The target is a GST N-terminal domain-containing protein from Bacillales, possibly just one domain of it.

Target sequence: MERSFYYPVSWSEAHRYKSVLDEEGLPYEVLSPLDLPVLGEGQVAIVFPSIPLRSYVWVRTLFASDGIGYPDPFAREIWLKK

The binder is a nanobody, starting from: EVQLVESGGGVVQPGGSLRLSCAASGFTSSILIMYWYRQAAGIERELIASILPDGSAKYVDSVKGRFTISRDNSENTMYLQMNSLRAEDTGLYYCAAVVRPSGSSYPSIDRYWGQGTLVTVSS

Predicted complex (target, then binder):
Amino acid sequence: MERSFYYPVSWSEAHRYKSVLDEEGLPYEVLSPLDLPVLGEGQVAIVFPSIPLRSYVWVRTLFASDGIGYPDPFAREIWLKK
Amino acid sequence: EVQLVESGGGVVQPGGSLRLSCAASGFTSSILIMYWYRQAAGIERELIASILPDGSAKYVDSVKGRFTISRDNSENTMYLQMNSLRAEDTGLYYCAAVVRPSGSSYPSIDRYWGQGTLVTVSS
Repeated sequence: MERSFYYPVSWSEAHRYKSVLDEEGLPYEVLSPLDLPVLGEGQVAIVFPSIPLRSYVWVRTLFASDGIGYPDPFAREIWLKK
Repeated sequence: EVQLVESGGGVVQPGGSLRLSCAASGFTSSILIMYWYRQAAGIERELIASILPDGSAKYVDSVKGRFTISRDNSENTMYLQMNSLRAEDTGLYYCAAVVRPSGSSYPSIDRYWGQGTLVTVSS
């Protein structure tokens, strides 16, 4: 799945968001700090691909904010190459 | 704590109309998404419609064009206008809401359910 934007949520709350997203039929994946090191301890990321605008409006309503742009692979490569 | 109370169910003939209401009450919370579900005997509960605070709505195909969901944010009330009712629309209709507790510094959500209102479509 492509990765376009994400929302950090606490590990303990992740299941509540997953339940609502599954019912809506939206595509997402859940990543840990092992996959997304910007996350703090006790956090996971709910990651979305590019989705239609009407679905994005639904998503930002659920999270009460715009998503965070998923890190550019170029930005990760910069850290590794330096 | 949010409480949801449905009303407006009843017995109607095929082709008839009903208007369901779902009144939300309780301590302060932001109501993010509201839903109507229905459950016919022997079948799992089915999501049929949802609505956002801005009035944007979604429907399952079986009710699209016949049912209209709406909400009054000032009264914390949601409605389902059901037209052209069919026998297969018979069932127990539930409202539900996803809310954000006030005062939370990090996103947290809860889902609440009503007790249901019975709709019977029979000739």

The site is mostly helical, with a largely polar stretch (Glu13, Arg16, Tyr17, Glu23, Glu24) beside a more hydrophobic patch (Val20, Val57, Trp58, Thr61, Leu62, Phe63, Ala64). Numbering is sequential along each chain and follows no antibody scheme. Mutated residues are always the nanobody's, and the residues they touch are the target's. All structures and changes in binding here are computed, not measured.

The first design combines Ile33Leu in CDR1 with Leu52Phe and Lys58Tyr in CDR2. Ile33 rests against Trp58 and Leu62, Leu52 covers Val57, Trp58 and Thr61, and Lys58 forms a salt bridge with Glu24. The design is predicted to bind far more weakly than the starting baseline. No reliable complex emerges; lost charge pairing or crowding near Trp58 could be responsible.

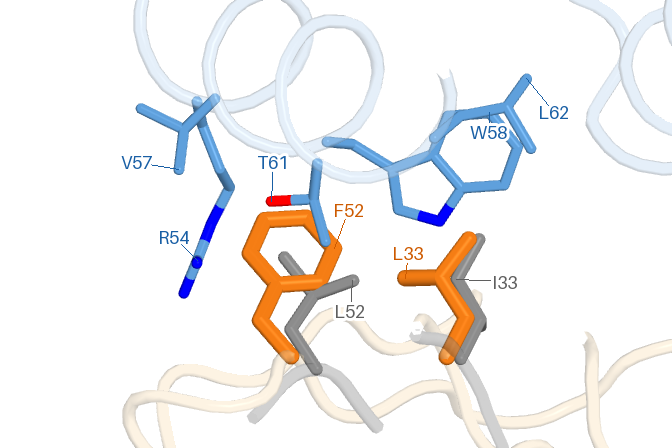
Leu52Phe and Ile33Leu near target Val57, Trp58, Thr61 and Leu62, with old side chains gray, new ones orange and target residues blue. In every panel, a dashed line is a polar contact in that particular model; some don't hold up in repeat predictions, and the text doesn't count them.

Next come Leu32Ala in CDR1 and Arg100Asp and Asp110Trp in CDR3. Leu32 touches Leu62, Arg100 hydrogen-bonds to the Leu62 backbone and lies against Ala64, and Asp110 pairs with Arg16. Together they are predicted to impair binding severely. The geometry is uncertain, but aspartate cannot replace arginine as a hydrogen-bond donor, which may contribute.

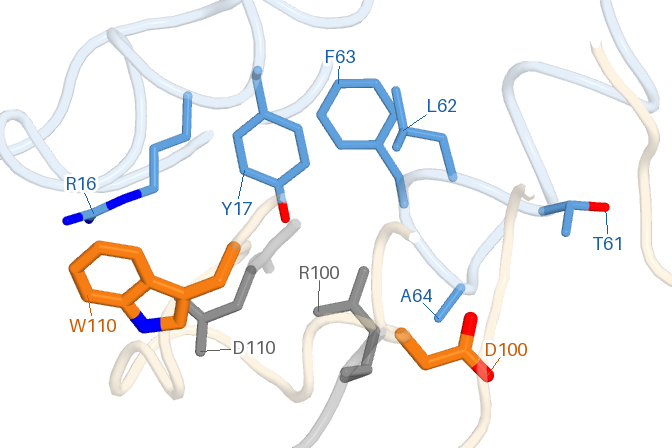
Arg100Asp and Asp110Trp with target Arg16, Leu62 and Ala64.

Leu52Ile alone reshapes the side chain over Val57, Trp58 and Thr61. Predicted binding is essentially unchanged, and the baseline stays. Isoleucine keeps those partners, while nanobody Lys58 gains contact with Trp58 and nanobody Pro53 leaves Thr61. Either isomer seems to suit this surface.

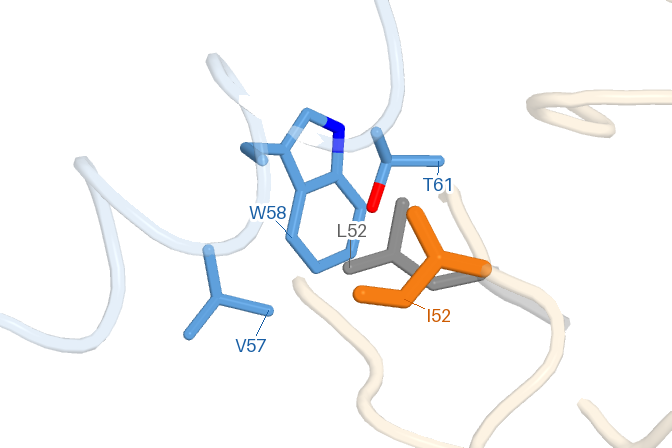
Leu52Ile beside target Val57, Trp58 and Thr61.

Asp110Gln neutralizes the salt-bridge partner of Arg16. This design is predicted to bind about as tightly as the baseline and is not kept. Glutamine hydrogen-bonds to Arg16, suggesting that a neutral polar partner suffices. Elsewhere, nanobody Tyr37 and Leu52 lose their packing against Glu23 and Thr61, respectively.

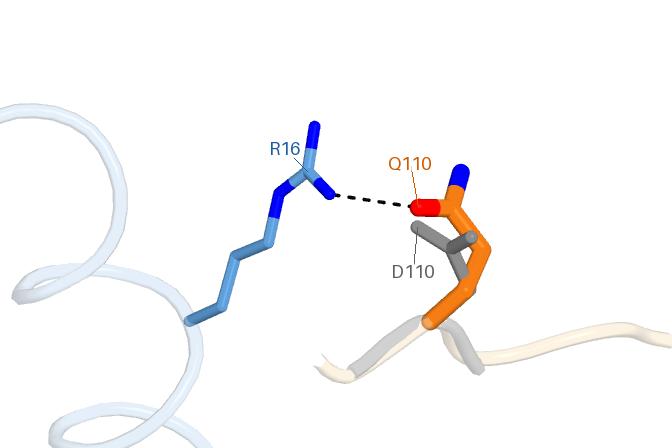
Asp110Gln beside target Arg16.

Leu52Val comes with Ser108Lys and Ile109Leu in CDR3. Leu52 sits on the Trp58 patch, the Ser108 backbone hydrogen-bonds to Tyr17, and Ile109 lies against Arg16 and Tyr17, its backbone bonding to Arg16. The combination is predicted to diminish binding. Its placement is unclear, though valine may cover less surface and lysine may be repelled by Arg16.

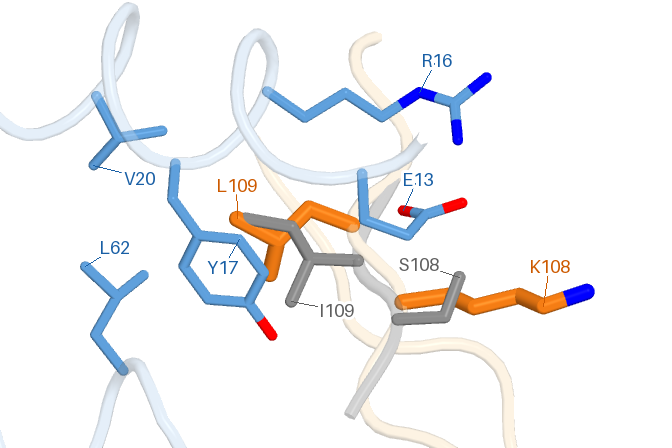
Ile109Leu and Ser108Lys near target Glu13, Arg16 and Tyr17.

Leu52Tyr, Arg100Phe and Tyr106Trp replace the leucine on Trp58, the arginine bonded to Leu62, and a CDR3 tyrosine that grazes Pro8 and Ser10. Much weaker binding is predicted. There is no trustworthy structure, but added bulk and the lost arginine hydrogen bond are both plausible causes.

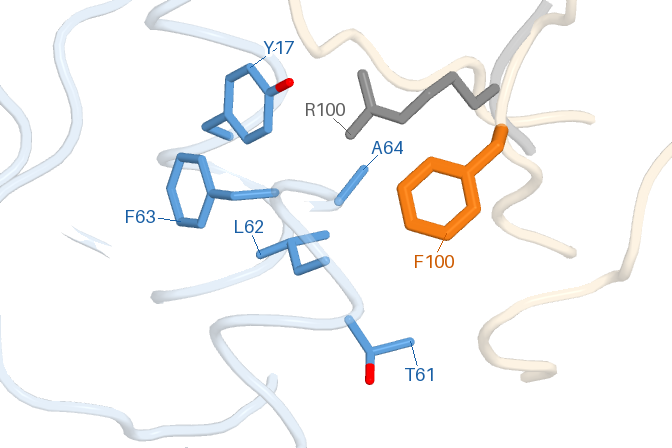
Arg100Phe among target Tyr17, Leu62, Phe63 and Ala64.

Arg100Val changes only the residue that reaches the Leu62 backbone and Ala64. It is predicted to diminish binding sharply. The nanobody cannot be placed with confidence, and valine probably lacks both the reach and the hydrogen-bond donors this position needs.

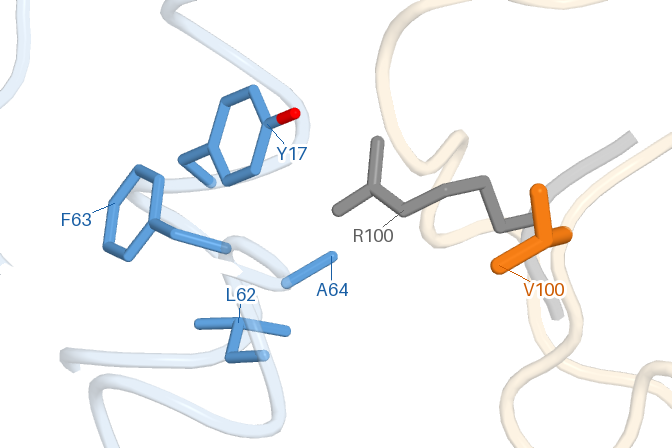
Arg100Val near target Leu62, Phe63 and Ala64.

Lys58Tyr, Tyr106Pro and Ile109Leu alter the salt bridge to Glu24, the glancing contact with Pro8 and Ser10, and the packing against Arg16 and Tyr17. The design is predicted to bind much more weakly. Its contacts are unresolved; the missing charge or a loop constrained by proline might be to blame.

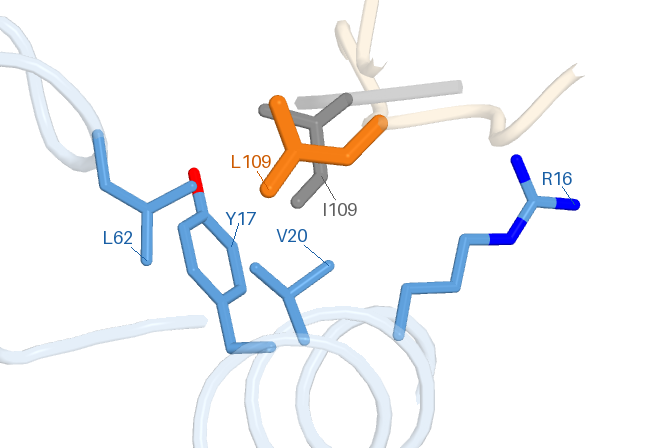
Ile109Leu with target Arg16, Tyr17, Val20 and Leu62.

Tyr106Gly removes the ring that skims Pro8 and Ser10. It is predicted to improve binding and becomes the baseline. Glycine makes no lasting contact itself, but its CDR3 neighbors do: Pro107 settles against Arg16, and Ser108 gains hydrogen bonds to Glu13 through its backbone and Tyr17 through its side chain. Nanobody Ile109 loses its backbone bond to Arg16. A smaller, more flexible residue probably lets the loop fit the helix better.

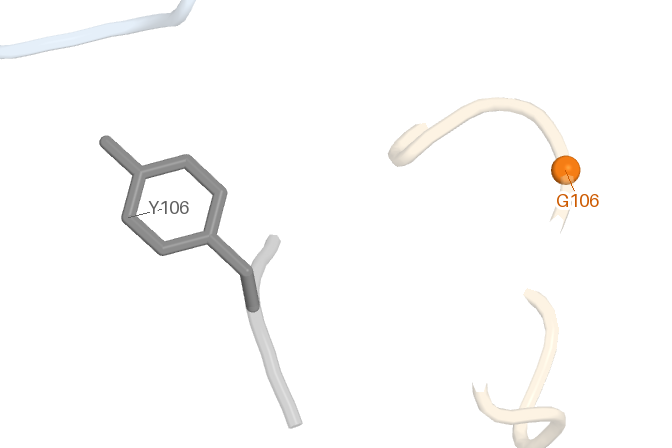
Tyr106Gly, with the old binder laid onto the new pose and no target residue close enough to draw.

On this baseline, Ile33Met, Ser108Ile and Arg111Gly are made together. Ile33 touches Trp58 and Leu62, Ser108 bonds to Glu13 and Tyr17, and Arg111 in CDR3 pairs with Glu23. The set is predicted to impair binding greatly. No dependable arrangement is found, though losing the serine hydroxyl could undo part of the loop's fit.

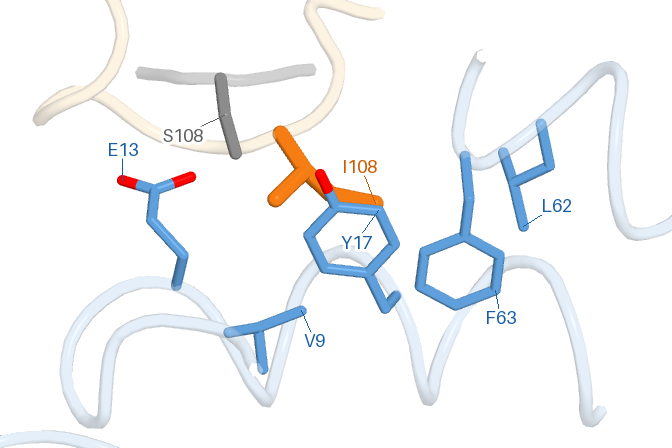
Ser108Ile, laid onto the earlier design's pose, near target Glu13 and Tyr17.

Val98Phe, Arg100Trp and Ile109Gln all fall in CDR3. Val98 brushes Val20 and Leu62, and Ile109 rests on Arg16 and Tyr17. Arg100 now bonds to Tyr17 and the Leu62 and Phe63 backbones, and lies against Phe63 and Ala64. Predicted binding is far weaker. With the complex poorly defined, crowding and lost hydrogen bonds remain only possible explanations.

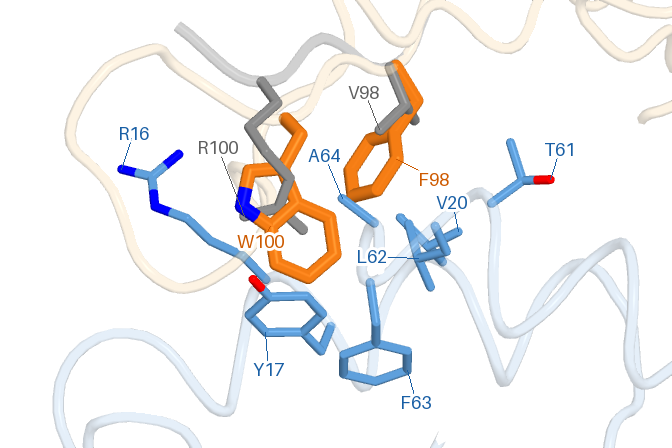
Arg100Trp and Val98Phe, overlaid on the earlier pose, near target Tyr17, Val20 and Leu62.

Arg100Phe, this time alone, replaces the same links to Tyr17, Leu62, Phe63 and Ala64. It is predicted to bind far more weakly than the baseline. No convincing complex results; as with valine, a hydrophobic side chain seems unable to stand in for arginine's hydrogen bonding.

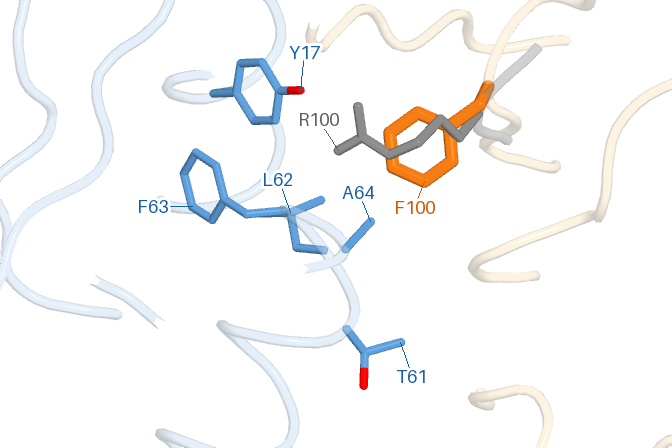
Arg100Phe beside target Tyr17, Leu62, Phe63 and Ala64.

Ile33Phe and Tyr35Arg in CDR1 are joined by Arg111Asn. Ile33 contacts Trp58 and Leu62, Tyr35 only just reaches Val20, Glu24 and Trp58, and Arg111 pairs with Glu23. The trio is predicted to boost binding greatly and is carried forward in the new baseline.

Phe33 spans Val20, Glu24, Trp58, Thr61 and Leu62, Arg35 forms salt bridges with Glu23 and Glu24, and Asn111 has no stable partner. Elsewhere in the nanobody, Lys58 gains a bond to the Glu24 backbone, Ile109 reaches Leu62, and Arg100 loses its bond to the Phe63 backbone. The ring likely fills the hydrophobic patch while Arg35 takes over the charge pairing, but no one mutation can be credited.

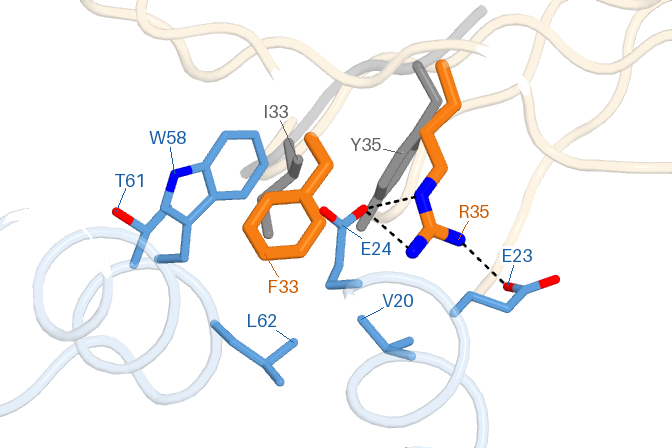
Ile33Phe and Tyr35Arg with target Val20, Glu23, Glu24, Trp58 and Leu62.

Arg35Tyr, Lys58Arg and Pro107Arg follow. Arg35 pairs with Glu23 and Glu24, Lys58 holds Glu24 and lies along Trp58, and Pro107 touches Arg16. The design is predicted to bind much more weakly. Its structure is uncertain, but it removes the Arg35 salt bridges and may put a positive charge against Arg16, either of which could hurt.

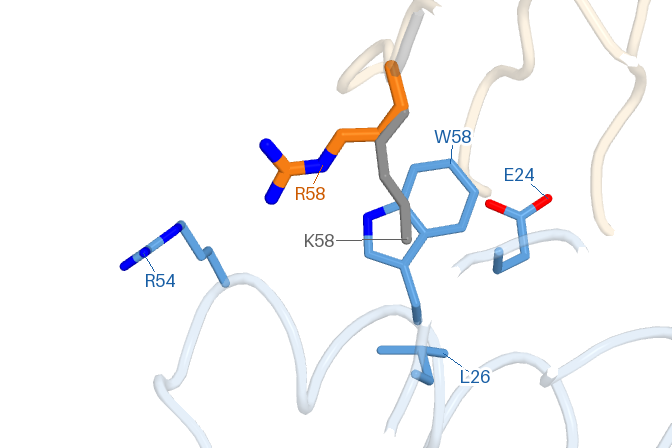
Lys58Arg, overlaid on the earlier pose, near target Glu24, Arg54 and Trp58.

Phe33His, Arg100His and Ser108Arg replace the ring on the hydrophobic patch, the donor to the Leu62 backbone, and the serine bonded to Glu13 and Tyr17. They are predicted to diminish binding steeply. New contacts cannot be assigned; histidine may be too polar at 33 and too short at 100, and arginine too large at 108.

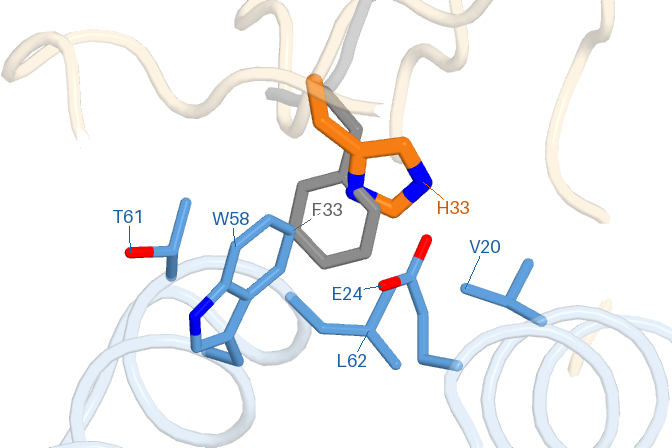
Phe33His, overlaid on the earlier pose, among target Val20, Trp58 and Leu62.

Ser50Asp in CDR2 accompanies Gly106Ser and Ser108Met. Ser50 bonds to Glu24 and touches Trp58, Gly106 has no persistent contact, and Ser108 bonds to Glu13 and Tyr17. Binding is predicted to be strongly impaired. The pose is unreliable, though repulsion from Glu24 and disruption of the CDR3 fit are reasonable guesses.

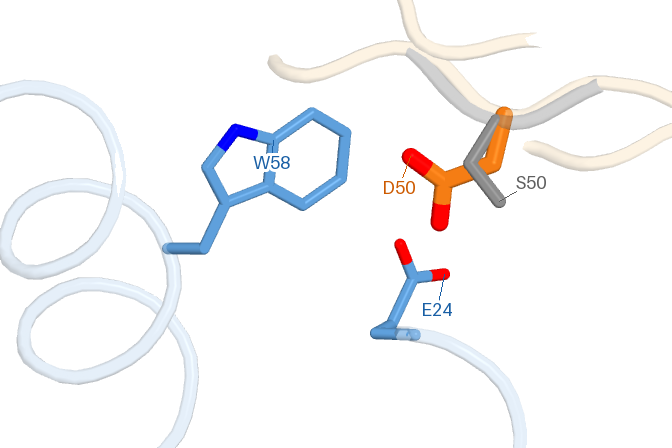
Ser50Asp, overlaid on the earlier pose, beside target Glu24 and Trp58.

Phe33Tyr, Asp54Val and Pro107Arg change the ring on the hydrophobic patch, a CDR2 aspartate that grazes Val57, and the proline against Arg16. This design is predicted to bind far more weakly. No credible complex shows why; a buried hydroxyl or like charges near Arg16 could be costly.

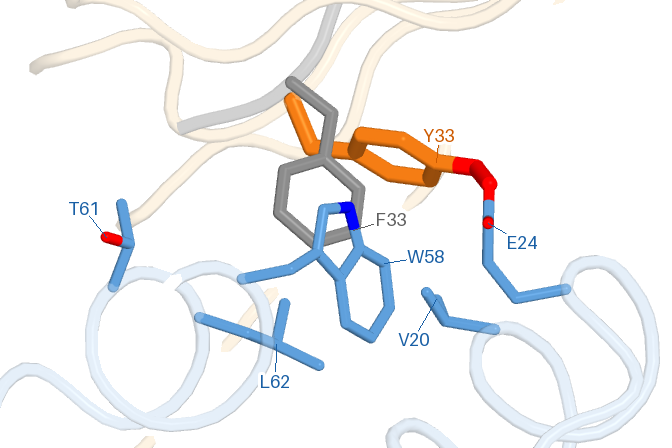
Phe33Tyr among target Val20, Glu24, Trp58, Thr61 and Leu62.

The best design overall carries Ile33Phe, Tyr35Arg, Tyr106Gly and Arg111Asn. It is predicted to bind far more tightly than the start, with moderate confidence in the modelled interface.

Final sequence: EVQLVESGGGVVQPGGSLRLSCAASGFTSSILFMRWYRQAAGIERELIASILPDGSAKYVDSVKGRFTISRDNSENTMYLQMNSLRAEDTGLYYCAAVVRPSGSSGPSIDNYWGQGTLVTVSS

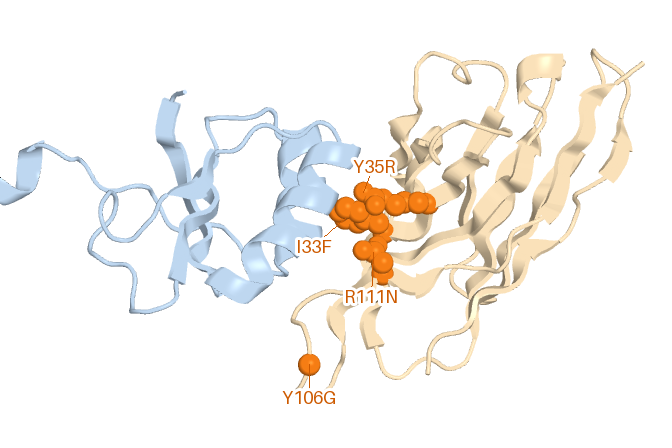
The final complex, with the target pale blue, the nanobody pale orange and side chains that differ from the start as orange spheres.

The predictions favor a binder that covers the target's Trp58 and Leu62 patch with nonpolar side chains: phenylalanine at 33 and leucine or isoleucine at 52. Facing target Glu23 and Glu24, they favor positive charges and hydrogen-bond donors, supplied by nanobody Arg35, Lys58, Ser50 and framework Tyr37. The gain from Phe33 and Arg35 is seen only jointly, alongside Asn111.

In CDR3, they favor arginine at 100 to reach the target's Leu62 backbone, and glycine at 106, which appears to help Pro107, Ser108 and Ile109 lie along target Glu13, Arg16 and Tyr17. Position 110 accepts aspartate or glutamine. The clearest thing to avoid is a hydrophobic replacement for Arg100. Bulky residues at 108, positive charge near target Arg16 and negative charge near target Glu24 also look unfavorable, though each appears only in combination with other mutations.